# Mutational analysis of a minibinder against a Corynebacterium N-acetyltransferase

The site on this Corynebacterium N-acetyltransferase poses a mixed chemical problem. A largely polar segment near the N-terminus lies beside a helical surface bearing small, aliphatic and aromatic residues. A binder must cover the nonpolar groups while offering hydrogen-bond partners to any polar groups it removes from water.

Target sequence, which may represent a single domain: MSDNTENQSSSYDPNRITHIRPERPAEVGVINALVMQAFADNPGGDGHQSFMVEKLRDAGQLTFSFVSINEGRPVGHVSVLPVTVTTDQGKTEISDVYAIGPVAVLPDLQDAGQGAALVNHAVGALHGLGAKAVVAYGYEDFFSRFGFTQAEGLEFPAGDSAKLQILNLTEDELTSGTVTYPEAFEAAL

Starting 67-residue minibinder: RVTVDIEKIDDDYAANVRIEDENGNVTTVTPYIVQLDDPDTLTLYYIYYDSGKKKFVADKVTVTLKQ

Predicted structure:
């Protein structure tokens, strides 16, 4: 007789599969609430991140929007958006550069690796899309765990260039240029 | 070493790929593409950060559903 079959306390399920998939149209409201809740304790936690995601979606600039699912409902979210990189005094535009936007996980699940799983899934999707590079702004300790490094040589005039990190996905590495995020992102800085 | 756990949820597949490196460290990722090759065969495309190589490694694994 197994002790585990008779455990009356709540039990941890060590075999729970992390399920990550694209958002569905019916989930937009739940995703907005999820993002607001995940960032509620930030100094600017008045819905700026949720509003940014909505604006990106409305502008067709939400390249990917992935949810992590627990018991049939979204509990984490990651957004992916295009960025513009220009060189040669604006004469040359480098294509296929993207950013990972807000990574939101419900507070009760933040220590379960959901954020890491969402970032890895986004990187995989960008690799499959043929992205040249991925950038991230802020949260440097978090992103450095996934091989992101300070984007030396890149300028980000709308924000603090020292907070910009990059992950190169091809051998033709991005080493210089000016990064511009969509207006929806830059307005929320 | 690569092991896979799969669960069908409605019309979708939830999968976790576990990668063990030479030092015994285990990384668990979700595939960014799940391709149904035949009624019973899936190809899972995944990527993971190899901290020893300090780079992402992309690979794929084919599994047979069932039985």
């Amino acid at each position: 007789m197994s002790d585990n079959t008779e455990n009356q306390s709540s039990s941890y399920d060590p075999n729970r599969i992390t399920h990550i998939r694209p958002e569905r149209p019916a989930e937009v409201g739940v995703i907005n609430a999820l993002v607001m809740q995940a960032f509620a304790d930030n100094p600017g936690g008045d819905g700026h991140q949720s509003f940014m995601v909505e604006k990106l979606r409305d502008a067709g600039q939400l390249t990917f929007s992935f949810v992590s699912i627990n018991e049939g409902r979204p509990v984490g979210h990651v957004s992916v958006l295009p960025v513009t990189v220009t060189t040669d005094q604006g004469k040359t535009e480098i294509s296929d550069v993207y950013a990972i936007g807000p990574v939101a996980v419900l507070p009760d699940l933040q220590d379960a690796g959901q954020g890491a799983a969402l970032v890895n899934h986004a990187v995989g999707a960008l690799h499959g899309l043929g992205a040249k590079a991925v950038v991230a702004y802020g949260y440097e300790d978090f992103f450095s765990r996934f091989g992101f490094t300070q984007a030396e040589g890149l300028e980000f005039p709308a924000g603090d260039s020292a907070k910009l990190q990059i992950l190169n996905l091809t051998e033709d590495e991005l080493t210089s240029g000016t990064v511009t995020y969509p207006e929806a992102f830059e307005a929320a800085l | 070493r690569v092991t896979v756990d799969i669960e069908k949820i409605d019309d979708d597949y939830a999968a976790n790929v576990r990668i063990e490196d030479e030092n015994g460290n285990v990384t668990t990722v979700t595939p960014y593409i799940v391709q149904l090759d035949d009624p019973d065969t899936l190809t899972l495309y995944y990527i993971y950060y190899d901290s020893g190589k300090k780079k992402f490694v992309a690979d794929k694994v084919t599994v047979t559903l069932k039985q």

All structures and binding effects described here come from computation, and none is an experimental observation.

The binder faces the target mainly with its β-strands. Each step introduces several mutations into the reference, meaning the best design so far, and is judged against it. The starting design is the first reference.

## Step 1. T28I, V29R and T30S

The combination T28I, V29R and T30S is computed to be favorable. On binder strand 3, Thr28 has no steady partner, whereas Ile28 rests against target Asn15, and Arg29 keeps the contact that valine makes with target Asn120. In the adjoining loop, Thr30 touches target Thr18 and Ile20 and hydrogen-bonds to His121. The smaller Ser30 instead meets target Ala117 and bonds to His121 backbone to backbone.

The binder also shifts. Its Glu7 replaces Asp5 against target Ile17, its Asp12 reaches target Arg21, its Asn16 switches from the backbone of target Thr18 to that of Asn15, and its Tyr32 leaves target Gly128. Losing the threonine methyl may let the loop settle against the helix, although no mutation is tested alone. All three are carried forward.

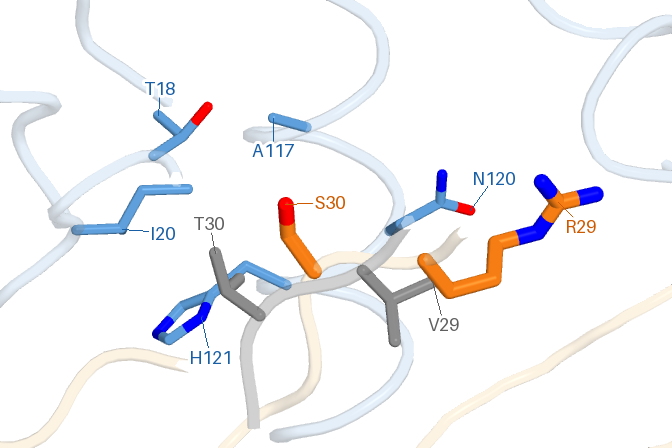
T30S and V29R near target Thr18, Ala117, Asn120 and His121, with old side chains in gray, new ones in orange and target residues in blue. The close-ups each come from a single predicted structure, whose polar contacts are dashed; the text counts only contacts that most of the models share.

## Step 2. A15G, V26Q and I47L

With A15G, V26Q and I47L, computed binding is essentially unchanged. On binder strand 5, Ile47 contacts target Val123, while leucine, which branches farther from the backbone, also reaches Phe146 and Leu167. Binder residue 15 on strand 2 only grazes target Ile17 in either form, and residue 26 on strand 3 has no lasting contact. The wider hydrophobic coverage brings no net predicted gain in this combination, and the reference stays.

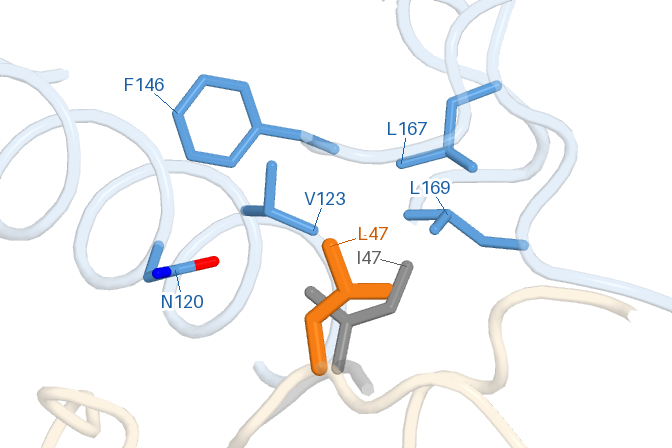
I47L with target Val123, Phe146, Leu167 and Leu169.

## Step 3. E7P, D12E, A15L and Y32I

Together, E7P, D12E, A15L and Y32I are predicted to be severely damaging. The variant has no reliable placement, so only the old contacts can guide interpretation. Binder Tyr32 on strand 4 lies across target Phe66, His121, Gly124 and Ala125, a surface that probably suits a flat ring better than isoleucine. Proline may disturb strand 1, where Glu7 meets target Ile17. D12E lengthens the partner of target His19, and A15L adds bulk near Ile17. None is retained.

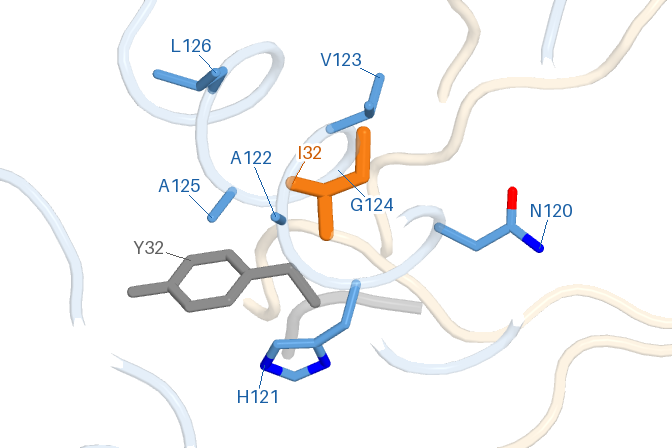
Y32I superimposed on the earlier design's pose, beside target His121, Gly124 and Ala125.

## Step 4. N16L, Y32D and A58K

Computed binding goes down sharply with N16L, Y32D and A58K, and no dependable complex emerges. Leucine cannot reproduce the side-chain hydrogen bond from binder Asn16 to the backbone of target Asn15. Aspartate replaces the Tyr32 ring with a charge that would be costly to bury against the helix. On strand 6, lysine puts a long cation where Ala58 sits against target His127. Any of these could contribute, and the reference is kept.

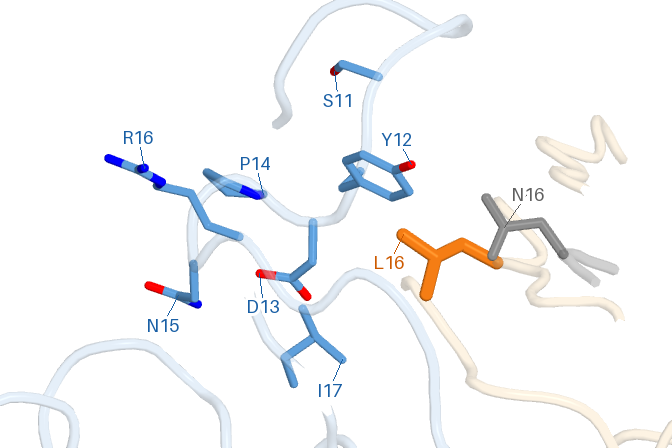
N16L alongside the target segment from Ser11 to Ile17.

## Step 5. S30H, Y32I, F56Y and A58Q

The set S30H, Y32I, F56Y and A58Q is computed to be strongly unfavorable, leaving the binder's position uncertain. Larger side chains replace binder Ser30, next to target Ala117, and Ala58, next to target His127, so crowding is plausible. F56Y adds a hydroxyl to the strand 6 ring that covers target Phe146 and Gly147. Binder Tyr32 is lost again, which suggests that it matters without isolating its contribution. The variant is set aside.

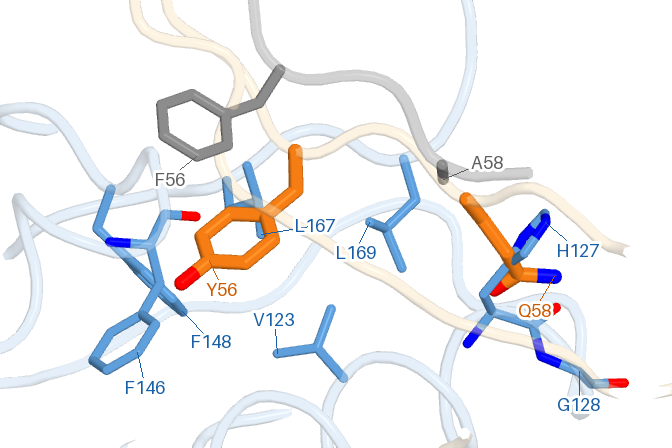
F56Y and A58Q laid onto the earlier design's pose, with target Val123, His127, Phe146 and Leu167.

## Step 6. I9V, A15Y, I28P and Y45K

Introducing I9V, A15Y, I28P and Y45K is predicted to be highly damaging. In the reference, binder Tyr45 on strand 5 covers target Gly124, His127 and Gly128. Glycines leave a helix backbone exposed to an aromatic face, for which a flexible lysine is probably a poor substitute. Proline may distort strand 3 near target Asn15, valine shortens the side chain against target His19, and A15Y adds a large ring near target Ile17. The new contacts cannot be assigned, and the reference stands.

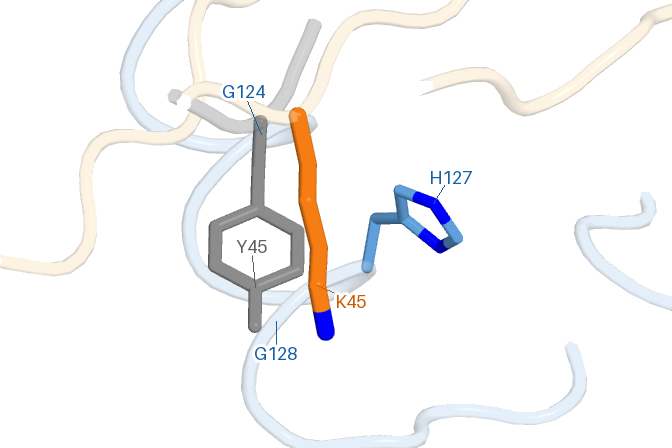
Y45K overlaid on the earlier design's pose, with target Gly124, His127 and Gly128.

## Step 7. D12T, I28M and Y46N

D12T, I28M and Y46N send computed binding steeply down, with no trustworthy arrangement of the chains. Binder Asp12 on strand 2 hydrogen-bonds to target His19 and lies against Arg21, where neutral threonine may serve less well. Met28 replaces a β-branched strand residue beside target Asn15. Binder Tyr46 only skims target Gly124 and His127, so any cost of Y46N may arise within the binder's fold. These mutations are dropped.

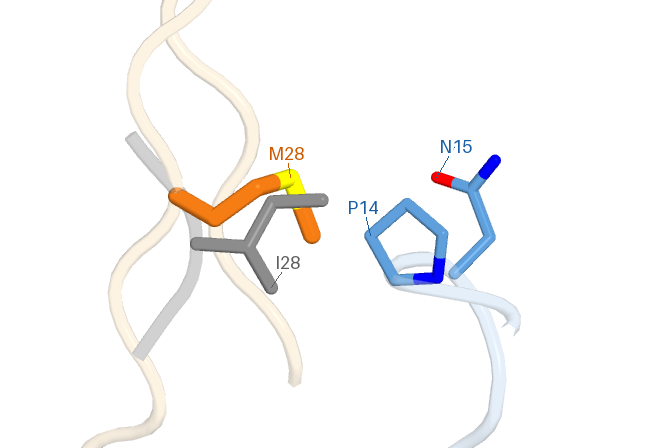
I28M placed on the earlier design's pose, near target Pro14 and Asn15.

## Step 8. R1M, A15G and I47L

Computed binding goes up with R1M, A15G and I47L. Binder Leu47 again extends from target Val123 to Phe146 and Leu167, while Gly15 remains marginal to target Ile17. Binder residue 1 has no steady contact before or after, and Arg29 loosens its contact with target Asn120.

Leucine appears well matched to this nonpolar patch, but step 2 includes both A15G and I47L without a gain. The two variants differ only at binder positions 1 and 26, so direct contacts do not explain their different outcomes. All three mutations enter the reference.

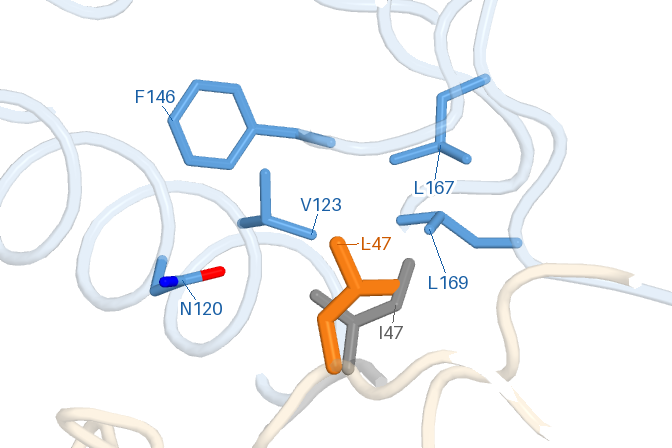
I47L among target Asn120, Val123, Phe146 and Leu167.

## Step 9. I28T, S30T and L47I

The reversions I28T, S30T and L47I are computed to be very unfavorable, and the complex is no longer well defined. They alter the binder residues facing target Asn15, Ala117 and the Val123 patch, respectively. An added methyl at position 30 and a shorter reach at 47 may contribute. However, the starting design accommodates all three residues, so their cost probably depends on the accompanying Met1, Gly15 and Arg29. The reference is unchanged.

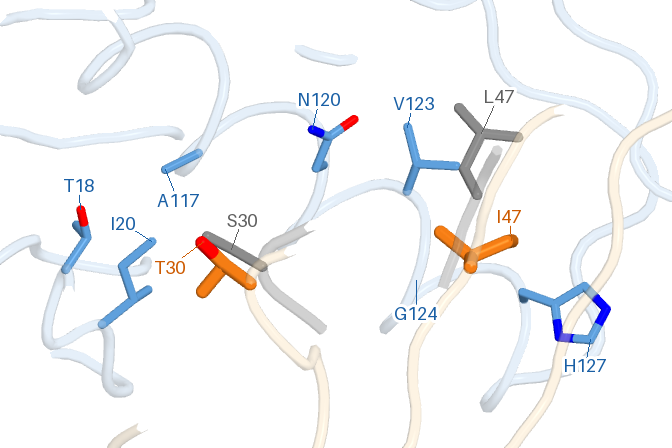
L47I and S30T with target Thr18, Ile20, Ala117, Val123 and His127.

## Step 10. D12W, N16Q and S30T

For D12W, N16Q and S30T, the predicted effect is severely damaging. Tryptophan replaces the small carboxylate beside target His19 and Arg21 with a bulky ring. Glutamine keeps the amide of binder Asn16 but may carry it past the backbone of target Asn15, and threonine again enlarges the loop residue against target Ala117. Without a credible structure these explanations remain tentative, and nothing is carried forward.

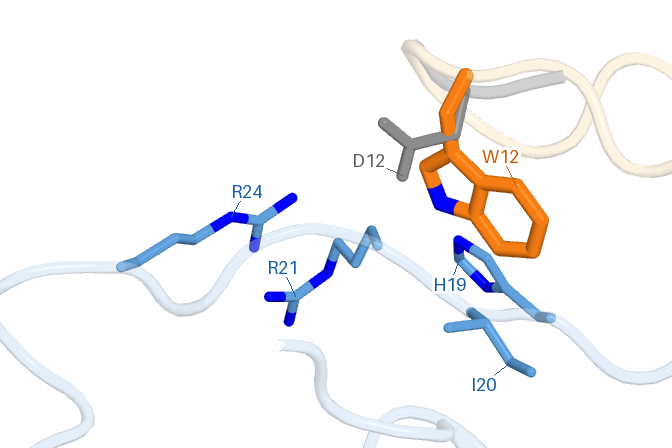
D12W superimposed on the earlier design's pose, with target His19, Arg21 and Arg24.

## Step 11. P31N, F56I and D59H

P31N, F56I and D59H bring computed binding far down and leave the docking geometry unresolved. Binder Pro31 hydrogen-bonds through its backbone to target His121, and its rigidity may help to shape the loop. Binder Phe56 spans target Arg145, Phe146 and Gly147, which isoleucine would probably cover less fully. Binder Asp59 on strand 6 makes only a glancing contact with target His127. The reference is retained.

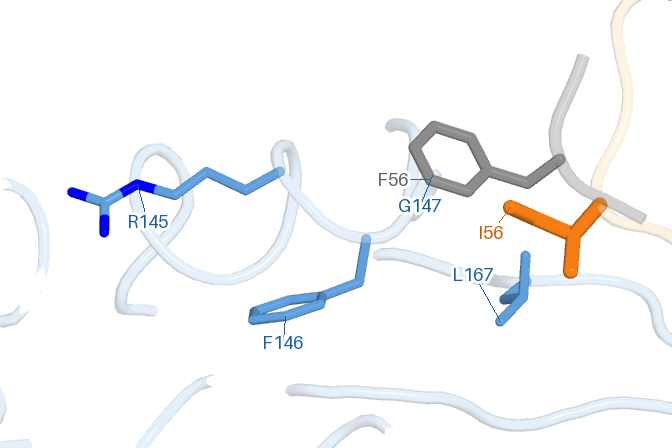
F56I laid onto the earlier design's pose, with target Arg145, Phe146, Gly147 and Leu167.

## Step 12. N16K, I28H, R29Q and S30F

The variant carrying N16K, I28H, R29Q and S30F is computed to be strongly unfavorable. Phenylalanine seems hard to fit where binder Ser30 approaches target Ala117 and His121. Lysine removes the amide that bonds to the backbone of target Asn15 and may bring positive charge near Arg16. Binder positions 28 and 29, beside target Asn15 and Asn120, change as well. No reliable model of the complex distinguishes these effects, and the mutations are discarded.

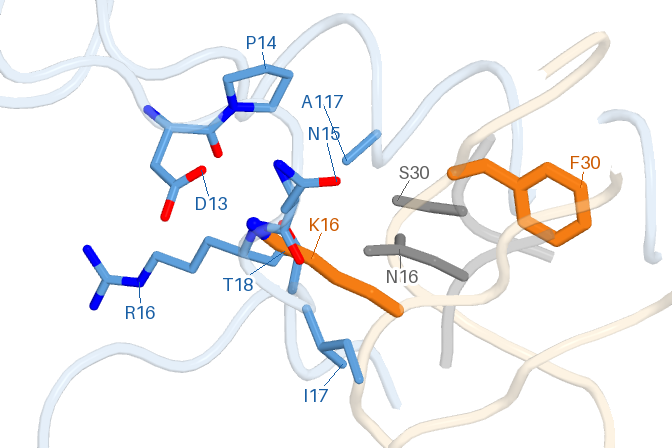
S30F and N16K overlaid on the earlier design's pose, with target Asn15, Arg16, Thr18 and Ala117.

## Step 13. I19V, N25V, D37E and G52A

Together, I19V, N25V, D37E and G52A are predicted to be advantageous. These binder positions lie on strand 2, on strand 3 and in loops, and none steadily contacts the target before or after mutation. The interface changes instead at binder Arg29, which gains hydrogen bonds to target Thr18 and the backbone of Ala112, and bonds through its own backbone to target Asn120. A subtle adjustment of the fold may be responsible, but no single mutation can be credited. This variant becomes the reference.

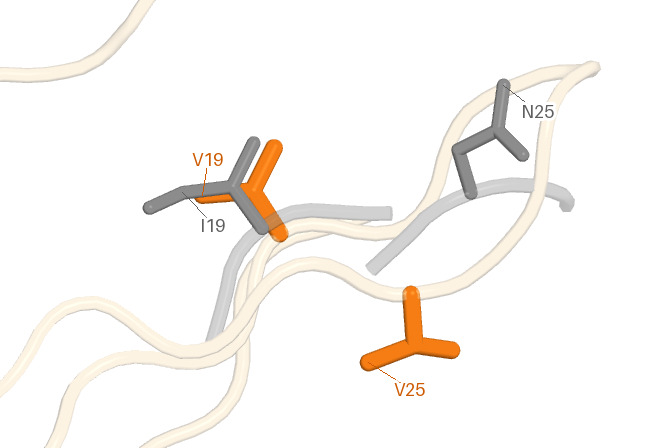
I19V and N25V, with no target residue near enough to be drawn.

## Step 14. D12E, A58P and D59Q

Computed binding goes down with D12E, A58P and D59Q. Binder Glu12 keeps the hydrogen bond to target His19 and the contact with Arg21, and adds a salt bridge to Arg24, but no longer nestles against His19. Binder Pro58 touches target Leu169 as well as His127, while residue 59 stays peripheral.

Elsewhere, binder Arg29 meets target Gly113 but loses its bond to the Ala112 backbone, and binder Leu47 loses target Phe146. These losses, perhaps with strain from proline in strand 6, may outweigh the new contacts. The reference stays.

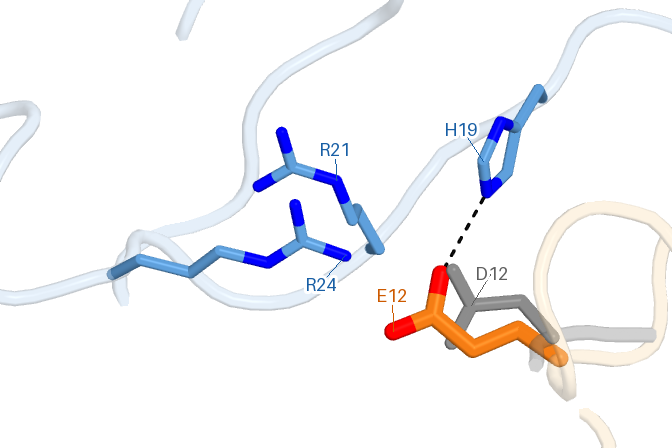
D12E with target His19, Arg21 and Arg24.

## Step 15. I9Y, N16T and R29V

The mutations I9Y, N16T and R29V are predicted to be highly damaging, and the binder cannot be placed with confidence. Although close to the like charge of target Arg16, binder Arg29 forms a salt bridge with target Asp111 in addition to its hydrogen bonds. Valine, accommodated in the starting design, offers no such side-chain chemistry. Threonine may fall short of the backbone of target Asn15 and Arg16, which binder Asn16 reaches, and Tyr9 may crowd target His19. None is adopted.

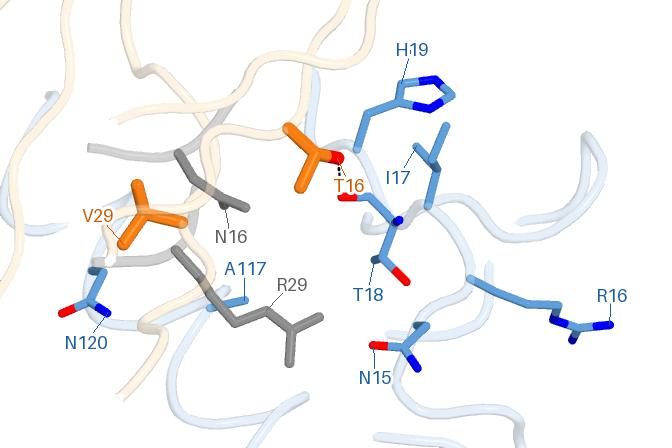
R29V and N16T with target Asn15, Arg16, Thr18 and Asn120.

## Final design

The best design is the reference from step 13, carrying R1M, A15G, I19V, N25V, T28I, V29R, T30S, D37E, I47L and G52A. It is computed to be far more favorable than the start, and its interface is predicted with confidence.

Final sequence: MVTVDIEKIDDDYAGNVRVEDENGVVTIRSPYIVQLEDPDTLTLYYLYYDSAKKKFVADKVTVTLKQ

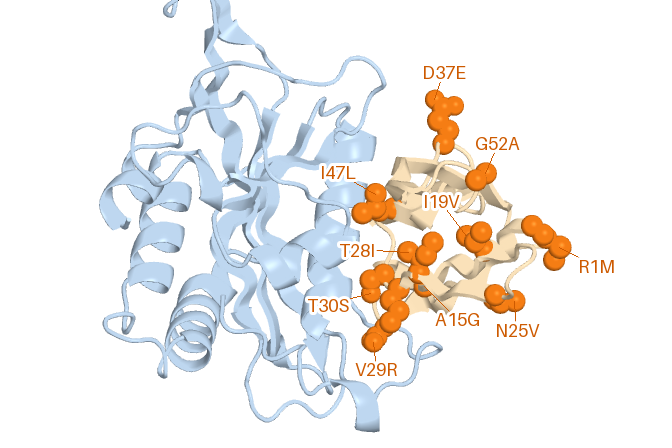
The final complex, with the target in pale blue, the binder in pale orange and side chains that differ from the start as orange spheres.

## What the target wants from a binder

Over the target's helical surface, the predictions favor broad, mostly nonpolar side chains. Binder Tyr32 and Tyr45 cover the area around target Gly124, Leu47 reaches target Val123, Phe146 and Leu167, and Phe56 lies over target Arg145 to Gly147. Close approaches appear to suit compact residues, with binder Ser30 and Pro31 by target His121 and binder Ala58 by target His127.

Along the polar side, the predictions favor hydrogen-bonding groups of suitable length. Binder Asp12 pairs with target His19, Asn16 with the backbone of target Asn15 and Arg16, Arg18 with target Asn15, and Arg29 with target Thr18, Asp111 and Ala112. Binder Glu7 and Ile9 add packing against target Ile17 and His19.

Because the mutations come in groups, these preferences are inferences, and residues outside the interface also affect the outcome. The predictions argue against replacing the interface aromatics, enlarging binder positions 30 and 58, removing the polar groups at 12, 16 and 29, or placing proline within a strand.